User: The target is an ArsR-type helix-turn-helix domain protein from Actinomycetota, and the binder is a nanobody.

Target: MLERSRAEPARRFAALADPARLEIVTLLRDQPRCVCELRDDLGMASNLLSYHLRILREAGFVHGERRGRRIEYRLEPDALERITSDVAELAGVEVS

Starting design: EVQLVESGGGLVQAGGSLRLSCVASGIIVDLYTLAWYRQPPGNERDWVATISGDYTDYADSVKGRFTVSRDNAKNTLYLQMNSLEPEDTATYYCWDYINKIWGQGTLVTVSS

Here is the predicted structure of the unmutated complex.
Amino acid sequence: MLERSRAEPARRFAALADPARLEIVTLLRDQPRCVCELRDDLGMASNLLSYHLRILREAGFVHGERRGRRIEYRLEPDALERITSDVAELAGVEVS
Amino acid sequence: EVQLVESGGGLVQAGGSLRLSCVASGIIVDLYTLAWYRQPPGNERDWVATISGDYTDYADSVKGRFTVSRDNAKNTLYLQMNSLEPEDTATYYCWDYINKIWGQGTLVTVSS
């Protein structure tokens, strides 16, 4: 590929450019968590939390899975590696 | 350290308008998840409005009358309150969801 779209890396950077979303990623790095646990830890109403989770999900950082009546969130396996590669490409560093 | 300082409260007649300010230090207002709450006399704090990125949301009781906004140059969160009713009488607080910090509050009294 001689050319690359910058839209996907830009979406990933934009998704992390918010302290609430950085905190969500940090919480999920340690373990999967249900929406109820995230809401309690962050002190956020469900609509506000859903807004942030949607942005992270659409950028490929998290996914939700229904567990009975609850939805559990976790980091995508390669999420942090992808943003690390984006930074490396901007710096002109070979990605191996 | 993070500080939030509310101002702009006062006495206003029903139907009137007020704009509240919450000046922040130690955070960048445009990047934070912030809210307005209010505490009517003798009652619990009630959520009023939230702003985070391009997200805004309002309590049903104030929707259409109140507008939350920010001014990045002044690092200030605003609450524009129109068509005020006596039931809007309360001490208004700003809230930082990340640092879990309240301001000191500003009193709004709406008279009939």

How does the design sit on the target?

Advisor: All structures and outcomes here are model predictions, so experiments might show something different. Numbering runs sequentially along each chain, not by an antibody scheme.

All three binder loops reach a mostly helical surface. In CDR1, Y32 rests on target P19, and T33 on M44 and L48. In CDR2, T50 meets target L48, S52 hydrogen-bonds to H52, the backbone of D54 hydrogen-bonds to Y51, and Y55 lies against N47, L48 and Y51. In CDR3, Y97 covers target G43, M44 and L48, while I98 sits against P19 and A20. This is our initial working design.

User: I'm deciding whether to order the T33W variant. Does it bind better or worse than the working design?

Advisor: Worse; predicted binding drops. Threonine fits against target M44 and L48, whereas the tryptophan variant has no reliable binding pose. The large indole probably lacks room there.

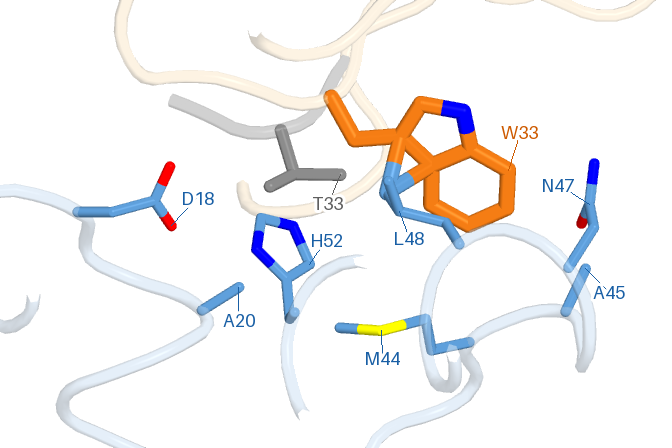
T33W near target M44, L48 and H52, with the old side chain gray, the new one orange and target residues blue. Dashes in these pictures mark polar contacts in a single prediction; some don't hold up in repeat predictions, and the text doesn't count them.

User: How would L31T change the interaction?

Advisor: It likely wouldn't change predicted binding, so the working design keeps L31. This CDR1 leucine only grazes target A17, D18 and P19, and threonine still brushes the latter two. Such light contact seems to gain little from leucine's hydrophobic bulk.

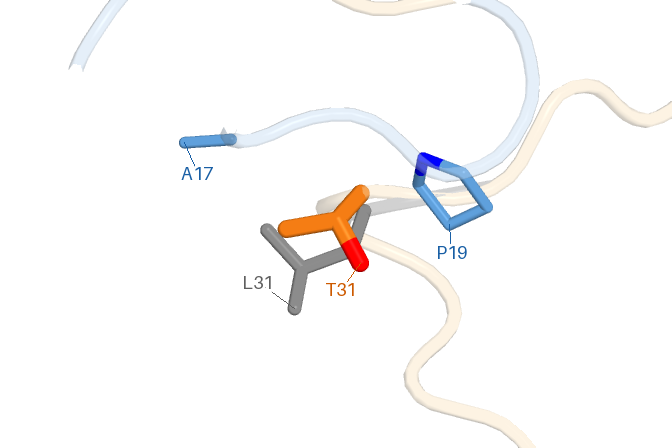
L31T beside target A17 and P19.

User: Would you expect G53Y to help the binder engage the target?

Advisor: No, it is predicted to hinder engagement. G53 in CDR2 just skims target Y51, and with tyrosine no dependable pose emerges. The ring may crowd the interface, or the loop may need backbone angles that glycine adopts most easily.

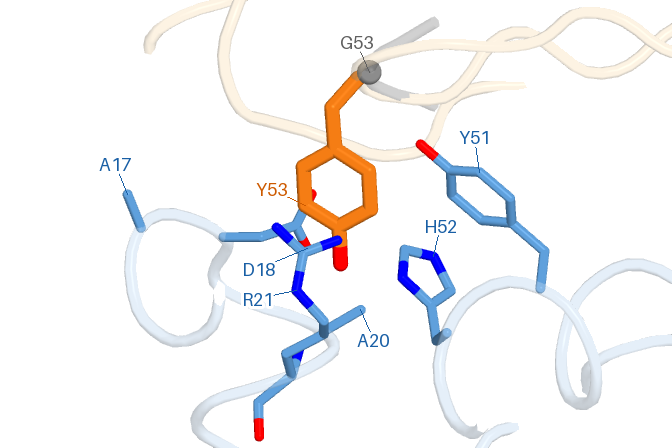
G53Y laid onto the earlier design's pose, near target D18, R21, Y51 and H52.

User: Is Y97M better or worse than the working design?

Advisor: Worse; computed binding falls. Tyrosine spreads over target G43, M44 and L48, while the methionine variant finds no convincing placement. A flexible hydrophobic chain is apparently a poor substitute for a broad, rigid ring.

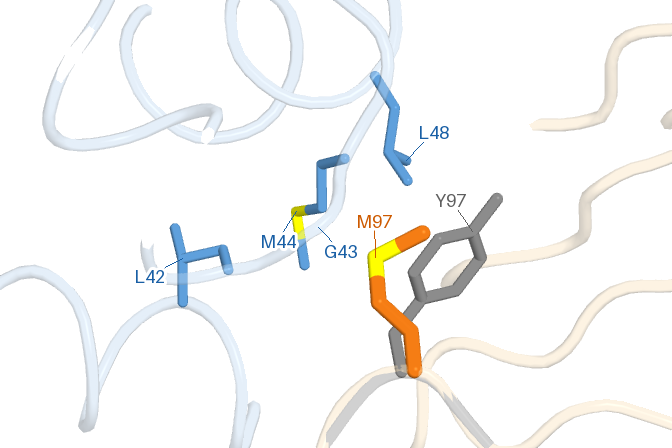
Y97M laid onto the earlier design's pose, beside target G43, M44 and L48.

User: What would K100R do to the interaction?

Advisor: It is predicted to weaken it. K100 in CDR3 makes only glancing contact with target D41 and L42. Arginine keeps the positive charge, yet the binding pose becomes uncertain. Those faint contacts don't explain the loss.

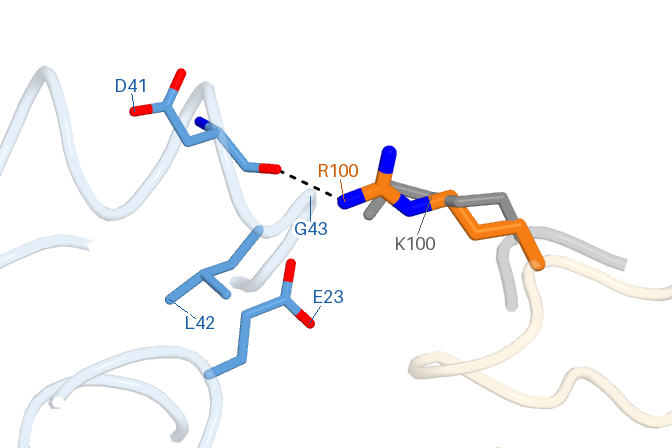
K100R near target E23, D41 and L42.

User: Should Y97N help engagement?

Advisor: No, the prediction is that it hinders it, and no pose can be trusted. Asparagine is short and polar, poorly suited to replacing tyrosine's cover over target G43, M44 and L48. Together with methionine, it suggests that this patch prefers an aromatic face.

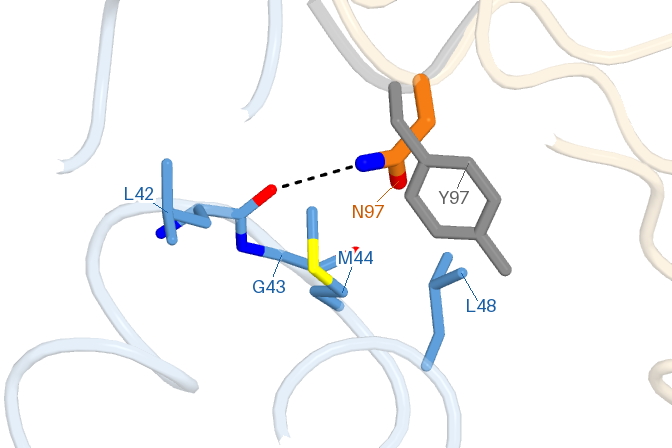
Y97N beside target G43, M44 and L48.

User: If I order V29I, should I expect better or worse binding?

Advisor: Worse; modelled binding drops. V29 in CDR1 has no consistent contact with the target, yet the slightly larger isoleucine leaves the complex without a clear pose. An effect on loop shape is possible, but the contacts offer no explanation.

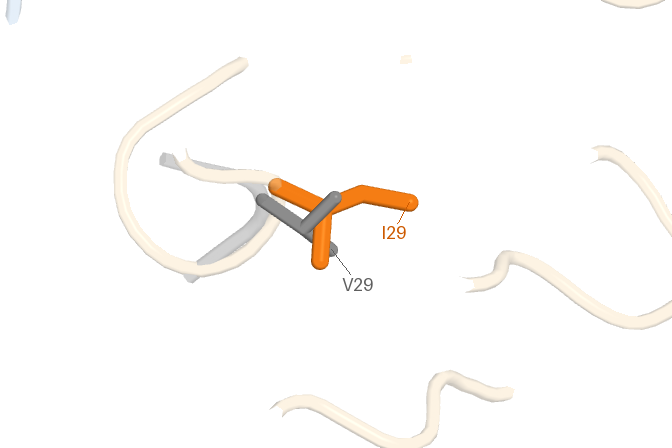
V29I, with no target residue close enough to be drawn.

User: How would D54S affect the interaction?

Advisor: It is expected to weaken it. D54 hydrogen-bonds to target Y51 through its backbone, which serine could also do in principle, but the variant has no reliable pose. The aspartate side chain may help hold the CDR2 turn in shape.

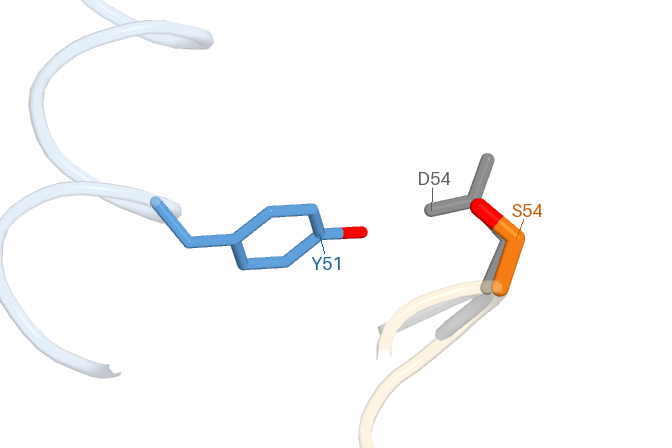
D54S beside target Y51.

User: Would D54G help at the same position?

Advisor: No, it should hinder predicted engagement. Glycine removes the side chain and loosens the backbone, and there is no dependable pose to show the bond to target Y51 surviving. Both replacements suggest that a residue bonding through its backbone can still need its side chain.

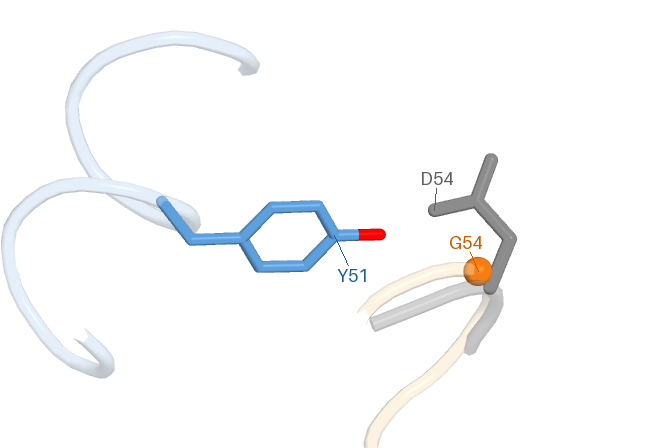
D54G beside target Y51.

User: Does D57Y bind better or worse?

Advisor: Worse, according to the predictions. D57 in CDR2 lightly touches target N47, and tyrosine leaves the binder's placement unresolved. A bulky ring may fit this polar spot less well than a short carboxylate.

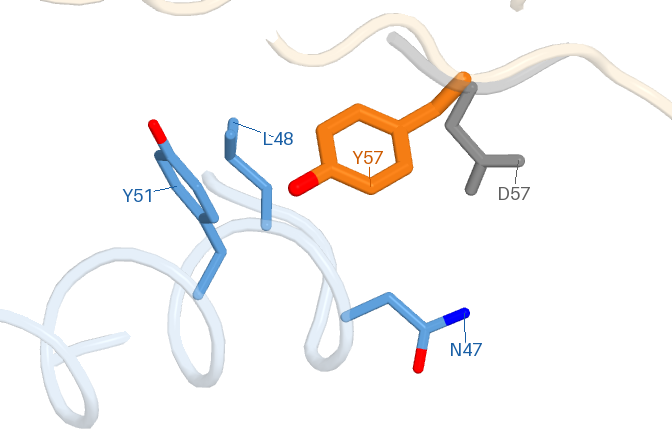
D57Y laid onto the earlier design's pose, near target N47, L48 and Y51.

User: How would Y55F change the interaction?

Advisor: It is predicted to strengthen it, so F55 enters the working design. Phenylalanine lies against target N47, L48 and Y51 just as tyrosine does, and binder D57 gains a hydrogen bond to N47. Dropping the hydroxyl may let the ring and its neighbors settle more comfortably.

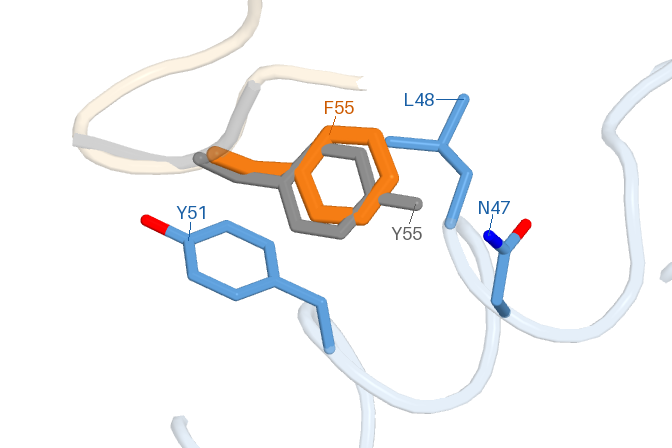
Y55F against target N47, L48 and Y51.

User: Would you expect I98S to help engagement?

Advisor: Yes, it is predicted to help, and S98 joins F55 in the working design. Isoleucine simply rests on target P19 and A20. Serine keeps the P19 contact and hydrogen-bonds to the A20 backbone.

Other bonds shift too. Binder T33 gains hydrogen bonds to target D18 and H52, while binder S52 switches from H52 to D18. The smaller side chain plausibly lets the binder sit closer, bringing these polar groups together.

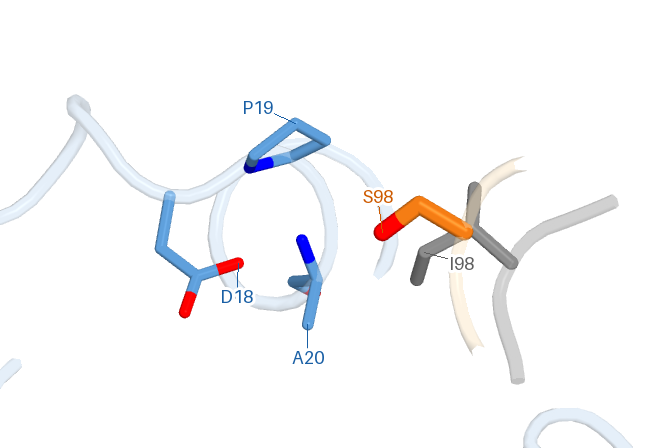
I98S beside target D18, P19 and A20.

User: I'm considering F55T. Is it better or worse than the working design?

Advisor: Far worse; predicted binding drops sharply. Phenylalanine spans target N47, L48 and Y51, whereas threonine yields no credible pose. Since tyrosine makes the same contacts as phenylalanine, the ring's size and flat surface seem to be what this position needs.

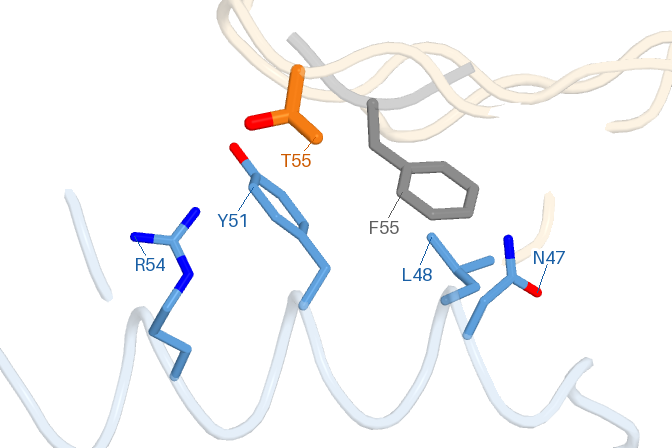
F55T near target N47, L48, Y51 and R54.

User: What would S52A do to the interaction?

Advisor: It would strengthen predicted binding, so A52 is carried forward with F55 and S98. Serine hydrogen-bonds to target D18 and, through its backbone, to Y51. Alanine keeps only the backbone bond.

The contacts alone don't explain the gain. With binder T33 already bonding to D18, the serine hydroxyl may not repay the cost of shedding its water.

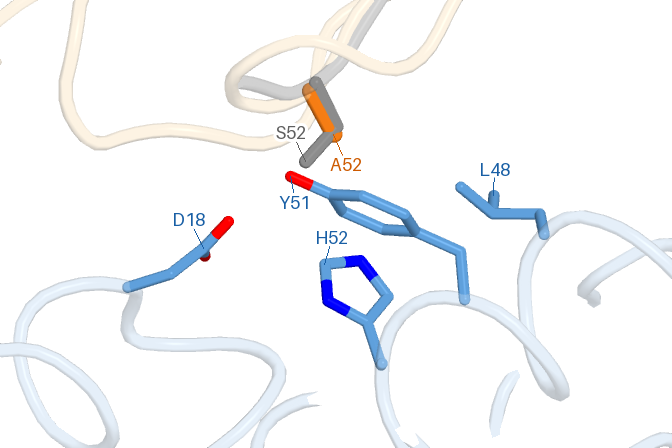
S52A among target D18, L48, Y51 and H52.

User: Should Y32W help the binder engage?

Advisor: No, it is predicted to hinder engagement severely. Tyrosine and tryptophan both rest on target P19, and aromatic rings generally pair well with proline. The larger indole may fit less well, though the retained contact doesn't account for so large a loss.

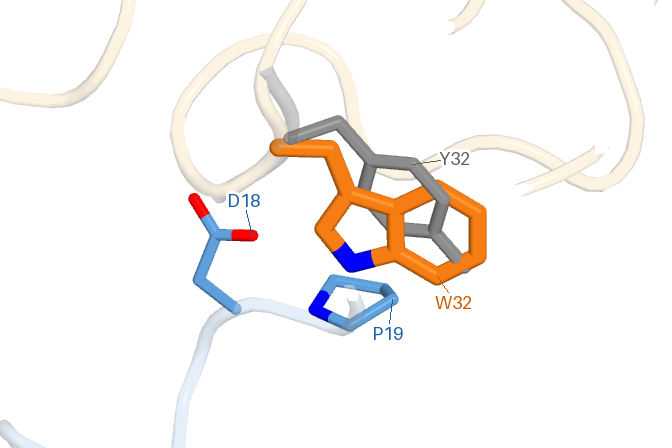
Y32W beside target D18 and P19.

User: Would S98D bind better or worse?

Advisor: Far worse; computed binding falls steeply. Serine hydrogen-bonds to the backbone of target A20, while the aspartate variant has no trustworthy pose. A negative charge is probably unwelcome so near target D18 and E23.

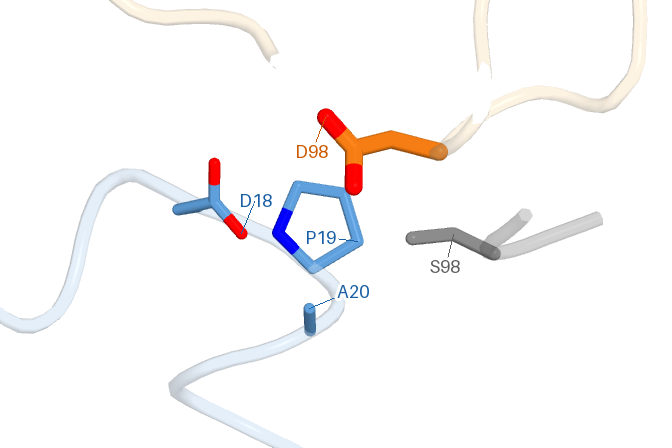
S98D near target D18, P19 and A20.

User: How would S98L change the interaction?

Advisor: It is predicted to weaken it greatly. Leucine lies against target P19 and E23 but gives up the hydrogen bond to A20, and binder T33 loses its bond to D18. Isoleucine lacks those bonds too, suggesting that hydrophobic bulk here disrupts the polar network.

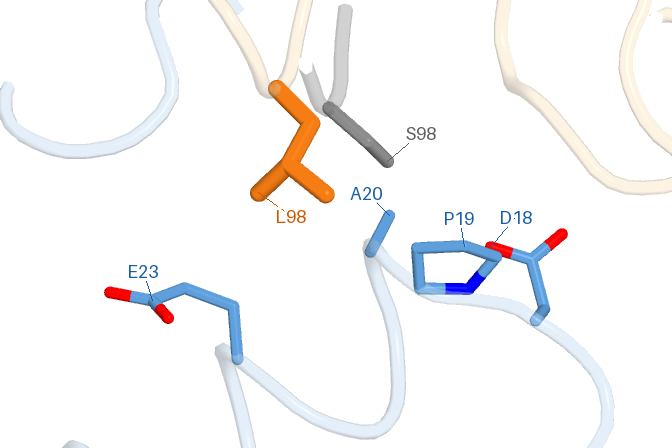
S98L near target D18, P19, A20 and E23.

User: Would you expect L31N to help?

Advisor: No, it is expected to hinder engagement, so L31 stays. Asparagine grazes target A17, D18 and P19 as leucine does, and binder T33 even gains a backbone hydrogen bond to D18. The contacts don't explain the drop, and polarity alone is a doubtful cause, since threonine is tolerated in the starting design.

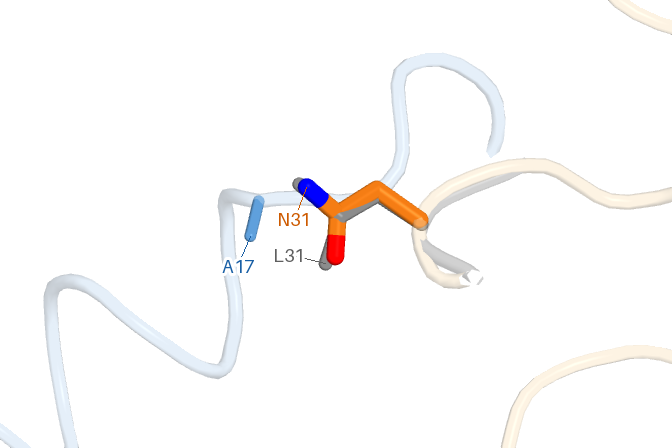
L31N beside target A17.

User: Which design comes out best overall?

Advisor: The one carrying Y55F, I98S and S52A. It is predicted to bind far better than the starting design, although confidence in its interface is only moderate.

Final design: EVQLVESGGGLVQAGGSLRLSCVASGIIVDLYTLAWYRQPPGNERDWVATIAGDFTDYADSVKGRFTVSRDNAKNTLYLQMNSLEPEDTATYYCWDYSNKIWGQGTLVTVSS

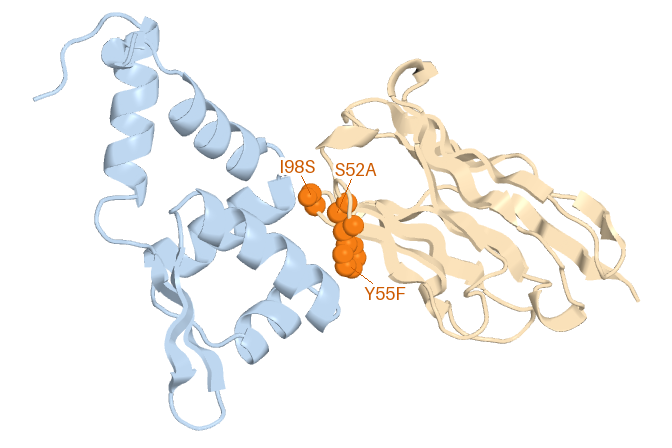
The whole final complex, with the target pale blue, the binder pale orange and the side chains that differ from the start as orange spheres.

User: What does this target want from a binder?

Advisor: The predictions favor aromatic cover for its hydrophobic surface, with compact residues nearby. Binder F55 lies across target N47, L48 and Y51, Y97 covers M44 and L48, and Y32 rests on P19. Binder T33 and T50 add small contacts with L48.

On the polar side, they favor a small, neutral hydroxyl at binder 98 to reach the target's A20 backbone, and threonine at 33 to bond with D18 and H52. In CDR2, alanine at 52 and aspartate at 54 bond to target Y51 through their backbones. D54 makes a side-chain bond to Y51 in the final design as well, and D57 bonds to N47.

They disfavor losing the rings at binder 55 or 97, adding large rings at 33, 53 or 57, enlarging Y32, trimming D54, and putting negative charge or hydrophobic bulk at 98. Even conservative replacements at V29 and K100 carry a predicted cost. Overall, the predictions favor close fit over extra bulk, and an added hydrogen bond does not guarantee a gain.